A nanobody against a lipocalin-like protein from Hymenobacter

An aspartate on one strand of the target, a lipocalin-like domain-containing protein from Hymenobacter, marked the site where the starting nanobody placed an arginine. The structures were computational models, and every outcome reported for binding was likewise computed, not measured by experiment.

Target: MPRFLSLLLLSLTLLTAACKKEESKPKPSIEGRWTLKELVDYEYDAEGKLLTQKSDSSPAALYFYTVISKDSILFYDVKDNSPLGGDKLTYLSSDTFTYSSVTVVVKELTDHKLVLRYPSRNRTAGRPYHEFEDVYSR

Starting nanobody: EVQLVESGGGLVQAGESLRLSCAASGSISINSVWGWYRQPPGKQREGVAAILRGGVTIYAESVKGRFAISKANAKNTVYLQMNSLRPEDTAVYYCKVLKYKTEYWGQGTQVTVSS

Structure prediction before any mutation:
């Protein structure tokens, strides 16, 4: 094989791989089983200034996993795989959905990581409030 | 240490309602999870409803639309409102709280629904 032919094949392969990887790479799917790895708690003052950020990755805090389908989210106890319950998912946009009357933002989604951001439902105007991130892997 | 005191079980006819209560002693954090579980006769214990951190509620499909879980923060108490009860809802109902690294369970309360 001539060296010029080998270089041409290599350069064509790199071009097609780069184009294919850039143009044809599918968006990661949110569907599937997700293992909880970290719970993050953001506390803000009444004006929206961050007061504290605490995370917990202890086994006691990581008590459930979730199974997301096209139209549902289900929760299971990691200890014995018993179902904890779930709800219907309703998408508001590609990165925002509701379940159980809470609006959830998909902050990060890769093939192996999912970060869901949502507010505490116990907000009171004029008082400190919390927002949460649940960090999953698969 | 957390202790859970359950109440509100009993015998009712199908279609009737009951409200279960679970009062906790001690401090419960915002990251704690409250749950109701039930064990039907001859079956394994199953989840019924839970309040996840931040007040997010979830339900088993079999009870959705009929049961409602709620929490009174000032009373450190969680409730399970059970409407349109069916014979298949017959079970011992247990309250659970997960606090830090520890699971706390109530002793259970019997709910019996006759046809």
């Amino acid at each position: 094989m001539p060296r010029f032919l080998s270089l041409l094949l290599l350069s064509l392969t790199l071009l097609t791989a780069a184009c294919k990887k850039e143009e044809s790479k599918p968006k990661p799917s949110i569907e599937g089983r997700w293992t909880l790895k970290e719970l993050v708690d953001y506390e803000y003052d009444a004006e929206g200034k961050l007061l504290t950020q605490k995370s917990d990755s202890s086994p006691a805090a990581l008590y459930f996993y979730t199974v997301i389908s096209k139209d549902s989210i289900l929760f299971y106890d990691v200890k014995d795989n018993s179902p904890l319950g779930g709800d219907k998912l309703t998408y508001l946009s590609s990165d925002t959905f509701t379940y159980s009357s809470v609006t959830v933002v998909v902050k990060e989604l890769t093939d192996h990581k999912l970060v869901l951001r949502y507010p505490s439902r116990n907000r009171t105007a004029g008082r400190p409030y919390h927002e949460f991130e649940d960090v999953y892997s698969r | 240490e957390v202790q859970l005191v359950e109440s509100g079980g009993g015998l009712v006819q199908a279609g009737e309602s009951l409200r279960l209560s679970c009062a906790a002693s001690g401090s419960i954090s915002i990251n704690s999870v409250w749950g109701w579980y039930r064990q039907p006769p001859g079956k394994q214990r199953e989840g019924v409803a839970a309040i996840l951190r931040g007040g997010v509620t979830i339900y088993a499909e079999s009870v959705k639309g009929r049961f409602a879980i709620s929490k009174a923060n000032a009373k450190n108490t969680v409730y399970l409102q059970m409407n349109s009860l069916r014979p298949e809802d017959t079970a011992v109902y247990y309250c659970k709280v997960l606090k830090y690294k520890t699971e706390y369970w109530g002793q259970g309360t019997q709910v019996t629904v006759s046809s």

Both chains are numbered sequentially, not by an antibody scheme. The aspartate was target D134, salt-bridged to R53 in the binder's CDR2. Each mutant was built on the best design so far, the incumbent, and compared with it.

The first mutant combined L52I and R53W. Binder L52 had rested on target F75. R53, besides its salt bridge, had lain against target L39 and F132 and hydrogen-bonded to Y118 and the backbones of V40 and E133. The mutant ranked lower and had no reliable pose. Tryptophan cannot reproduce arginine's charged network, a plausible cause, though L52I may have contributed.

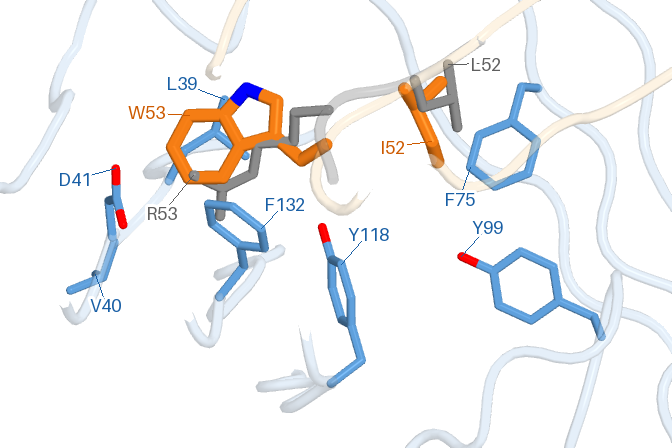
Binder R53W and L52I near target L39, F75, Y118 and F132, with old side chains gray, new ones orange and target residues blue. Only one of the repeated predictions is pictured each time, with dashes for its possible hydrogen bonds; a bond that most other predictions lack is treated as absent in the text.

L52I was next joined by I30V and G54D. Binder I30 had touched target H130, and G54 had shared a backbone hydrogen bond with target R121. Predicted binding was far weaker, and the complex could not be placed with confidence. Aspartate may have strained a turn suited to glycine, but the substitutions were not separated.

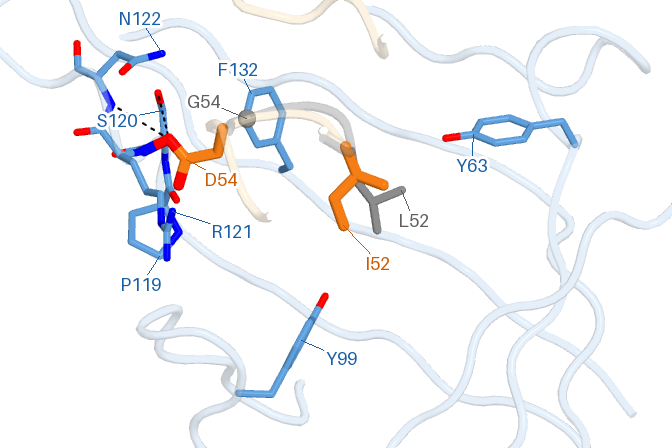
Binder G54D and L52I with target Y99, S120, R121 and N122.

V56I and T57P altered a valine lying on target Y99 and V102 and a threonine whose backbone bonded to target S100. The pair was predicted to improve binding and became the incumbent. Isoleucine additionally reached target Y118, while proline kept the bond and leaned on R121. Fuller packing and a stiffer loop could both have helped.

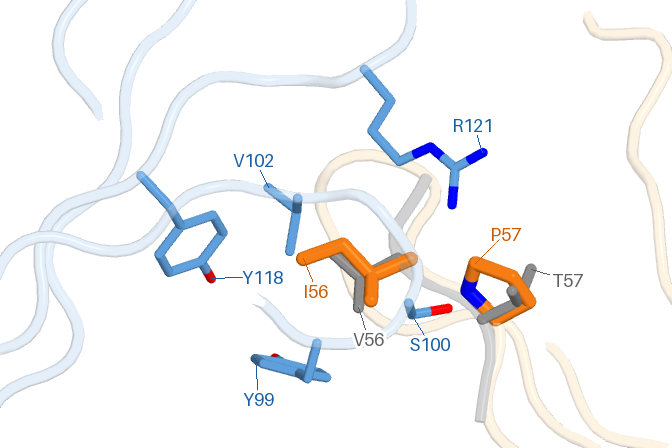
Binder V56I and T57P with target Y99, S100, V102, Y118 and R121.

In CDR3, K101G removed a lysine that lay against target A60. Predicted affinity was essentially unchanged, and the incumbent stayed. Glycine only grazed A60, suggesting that this contact was worth little.

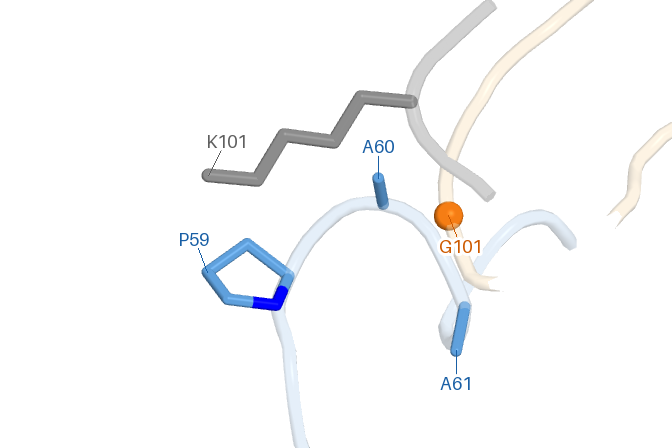
Binder K101G beside target P59, A60 and A61.

Y59H replaced a tyrosine joined to target G86 by a hydrogen bond between backbones. The mutant ranked about level and was not retained. Histidine kept the bond, which needs no particular side chain.

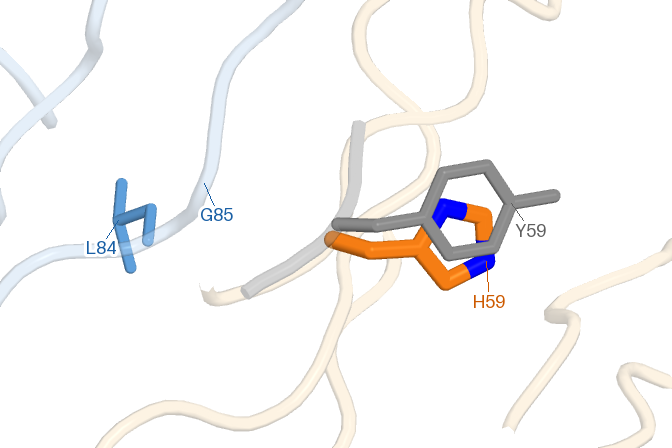
Binder Y59H near target L84 and G85.

G55R and Y100W enlarged two lightly engaged residues: G55 had brushed target R121, and Y100 had skimmed target S58, A60 and A61. The combination was computed to be highly unfavorable, and no dependable pose emerged. Repulsion from R121 or crowding by tryptophan might have been responsible.

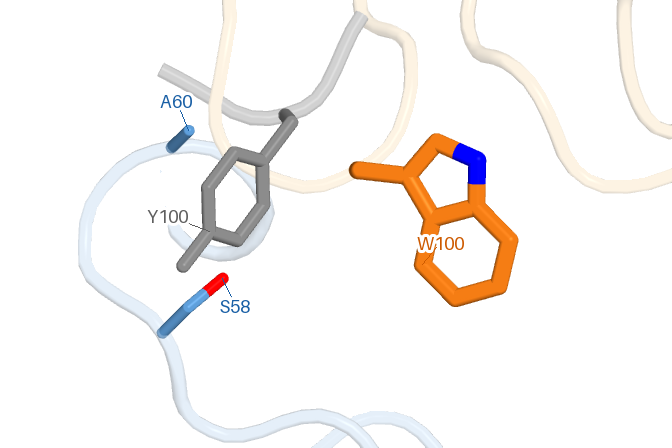
Binder Y100W beside target S58 and A60.

Another mutant paired I58T with L98I. Binder I58 had covered target F75, L84, G85 and G86, and L98 had contacted target Y63. It ranked much lower, with its placement uncertain. A smaller, polar threonine probably suited the nonpolar patch poorly, although the altered branching at 98 could also have mattered.

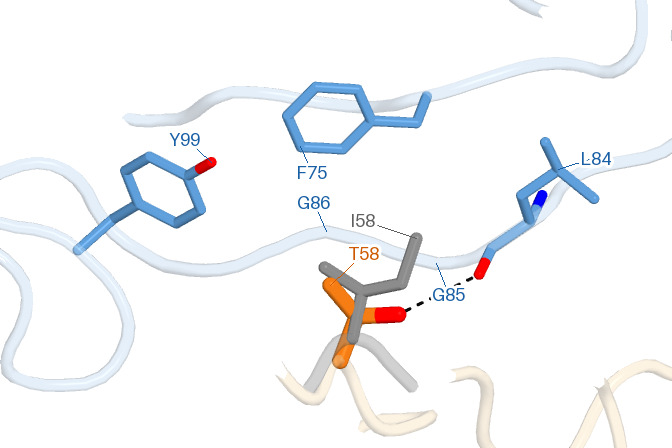
Binder I58T with target F75, L84, G85, G86 and Y99.

E103D shortened an acid that formed a salt bridge with target K79 while lying near the like charge of target D77. Predicted binding was stronger, and the substitution was carried forward. Aspartate had the same neighbors and salt bridge, so the contacts did not explain the gain.

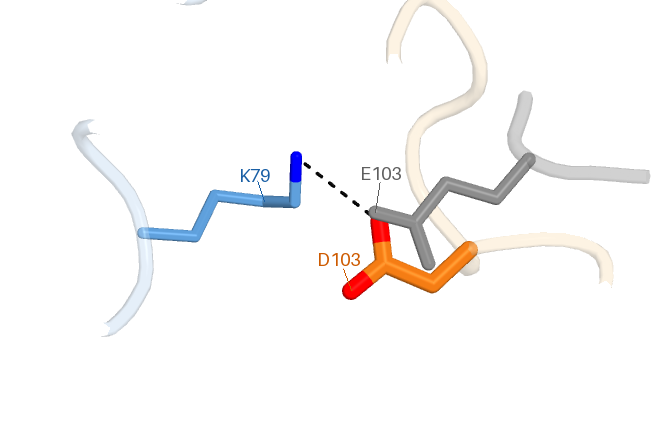
Binder E103D beside target K79.

A50W, at an alanine only just reaching target L84, was combined with Y59H, at the tyrosine bonded to target G86. The effect was computed to be about neutral, and neither was kept. Tryptophan settled on target L84 and G85, but H59 had no stable contact and binder I58 lost F75 and L84. New packing seemed merely to replace old.

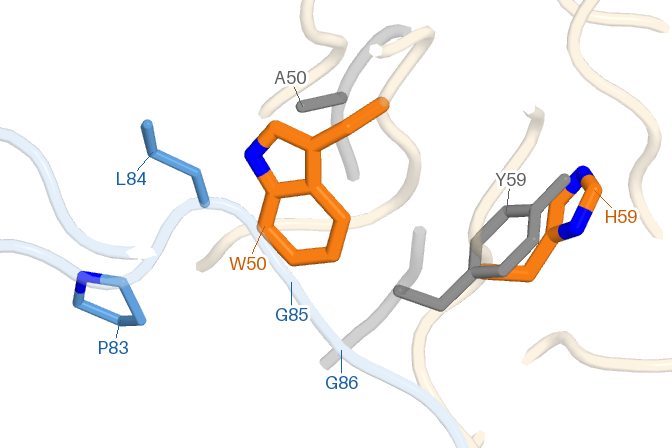
Binder A50W and Y59H with target P83, L84, G85 and G86.

G55D and P57A changed the glycine skirting target R121 and the proline that rested on it and bonded to target S100. Predicted affinity was lower. Aspartate gained a hydrogen bond to target N122, while alanine kept the S100 bond but lost the R121 contact. Losing proline's packing and rigidity was the likelier cost.

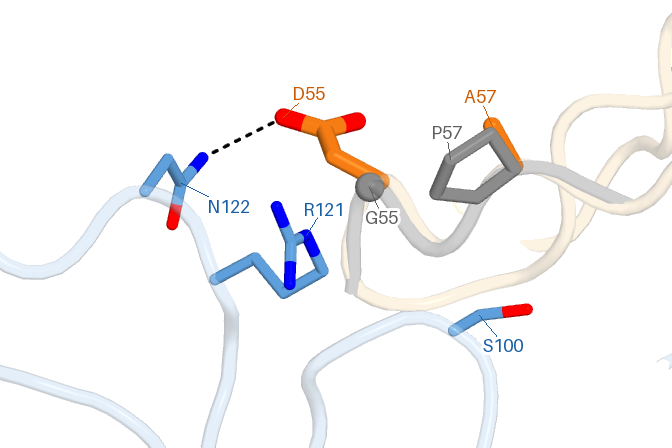
Binder P57A and G55D with target S100, R121 and N122.

L52F, R53L and Y59M together altered the leucine on target F75, the arginine paired with target D134 and the tyrosine bonded to target G86. They were predicted to impair binding severely. Phenylalanine reached target F64 as well as F75, but L53 retained only target L39, M59 lost the backbone bond, and binder I58 left L84. The vanished arginine network was the leading suspect, though it was not isolated.

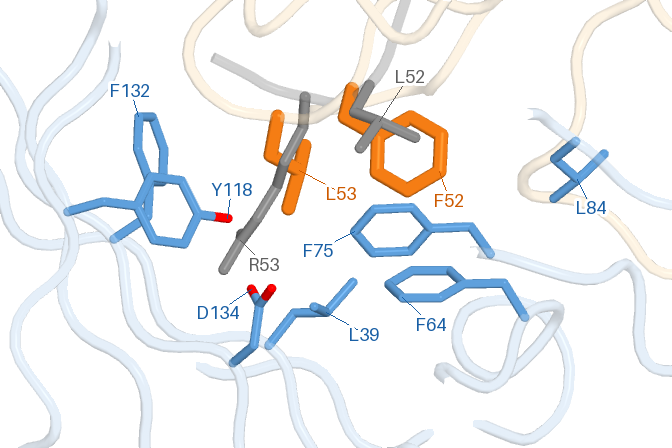
Binder R53L and L52F with target L39, F64, F75, Y118, F132 and D134.

V33P, K96N and K99E came next. Binder V33 had pressed on target Y63, K96 had formed a salt bridge with target D77, and K99 had scarcely met Y63. Predicted binding was much weaker, with no trustworthy pose. Removing positive charge near target D77 and D80 may have hurt, as may proline's constraint on the backbone.

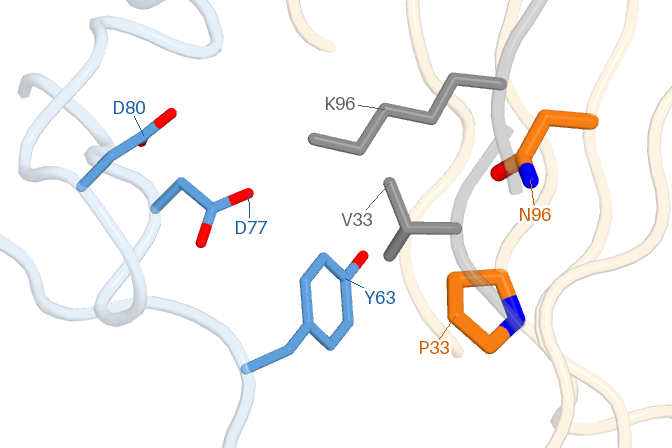
Binder V33P and K96N with target Y63, D77 and D80.

Y100K replaced a tyrosine that by then made only glancing contact with target K79. The ranking hardly moved, and the incumbent stood. Lysine lay on target P59 without a salt bridge, apparently exchanging one minor contact for another.

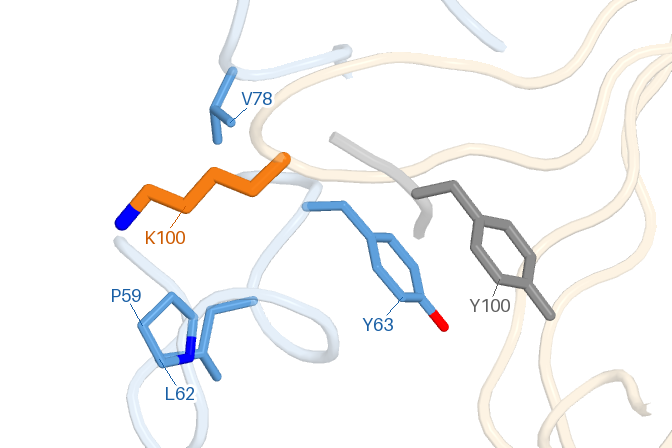
Binder Y100K near target P59, L62 and Y63, with the old binder laid onto the new pose.

G55D was then tried alone, at the glycine skirting target R121. Predicted affinity stayed much the same, and it was not adopted. Aspartate touched and hydrogen-bonded to target N122, perhaps only repaying the cost of shedding water. This pointed to P57A as the source of the earlier pair's loss.

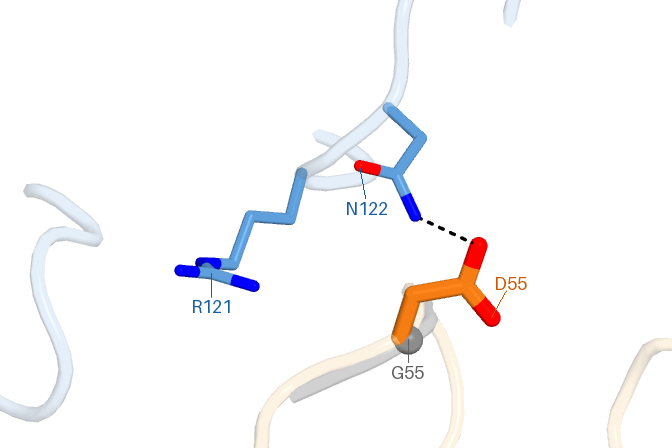
Binder G55D beside target R121 and N122.

G55D, K99T and Y100K were combined at positions that had lightly touched target R121, Y63 and K79, respectively. The mutant ranked far higher and became the incumbent. D55 engaged N122 and bonded to R121 through its backbone, while T99 made a backbone hydrogen bond to K79. K100 now lay along target D56, L62 and Y63, forming a salt bridge with D56 and a hydrogen bond to the S57 backbone. Elsewhere, binder N31 met Y63 and binder Y37 bonded to target S82. Since G55D and Y100K had each been neutral, K99T may have let CDR3 settle differently, but it was never tested alone.

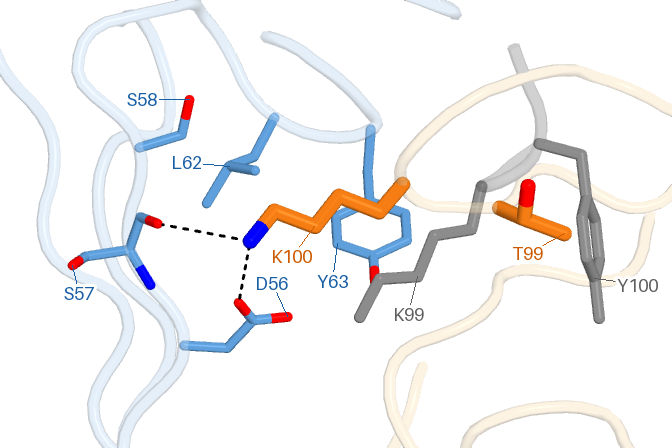
Binder Y100K and K99T with target D56, S57, S58, L62 and Y63, the old binder laid onto the new pose.

This was the best design overall. It carried G55D, V56I, T57P, K99T, Y100K and E103D, had a confidently modelled interface, and ranked far above the start.

Final nanobody: EVQLVESGGGLVQAGESLRLSCAASGSISINSVWGWYRQPPGKQREGVAAILRGDIPIYAESVKGRFAISKANAKNTVYLQMNSLRPEDTAVYYCKVLTKKTDYWGQGTQVTVSS

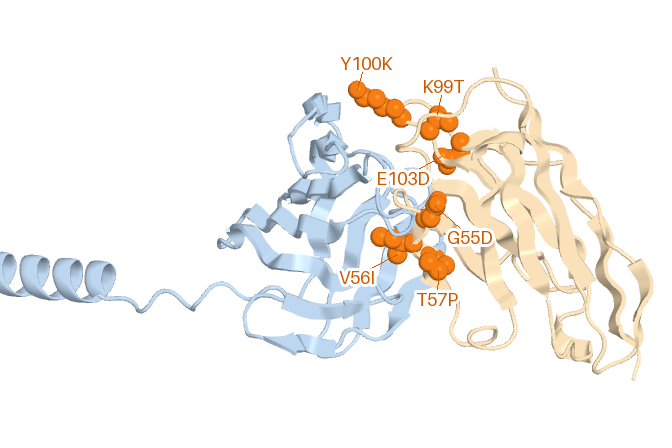
The final complex, with the target pale blue, the binder pale orange and side chains differing from the start as orange spheres.

The predictions favored a CDR2 anchored by arginine at binder position 53, facing target D134, and a compact nonpolar surface: L52 and I58 against target F75, and I56 with P57 against target Y99, V102, Y118 and R121. In CDR3 they favored lysine at 96 for target D77 and D80, aspartate at 103 for target K79, and lysine at 100 for target D56, the last only in company with T99 and D55. Binder position 101 tolerated glycine, and 59 tolerated histidine. They disfavored mutants that replaced R53 or K96, put aspartate at 54 or arginine at 55, or shrank P57 or I58, though each of these changes was tested only alongside others.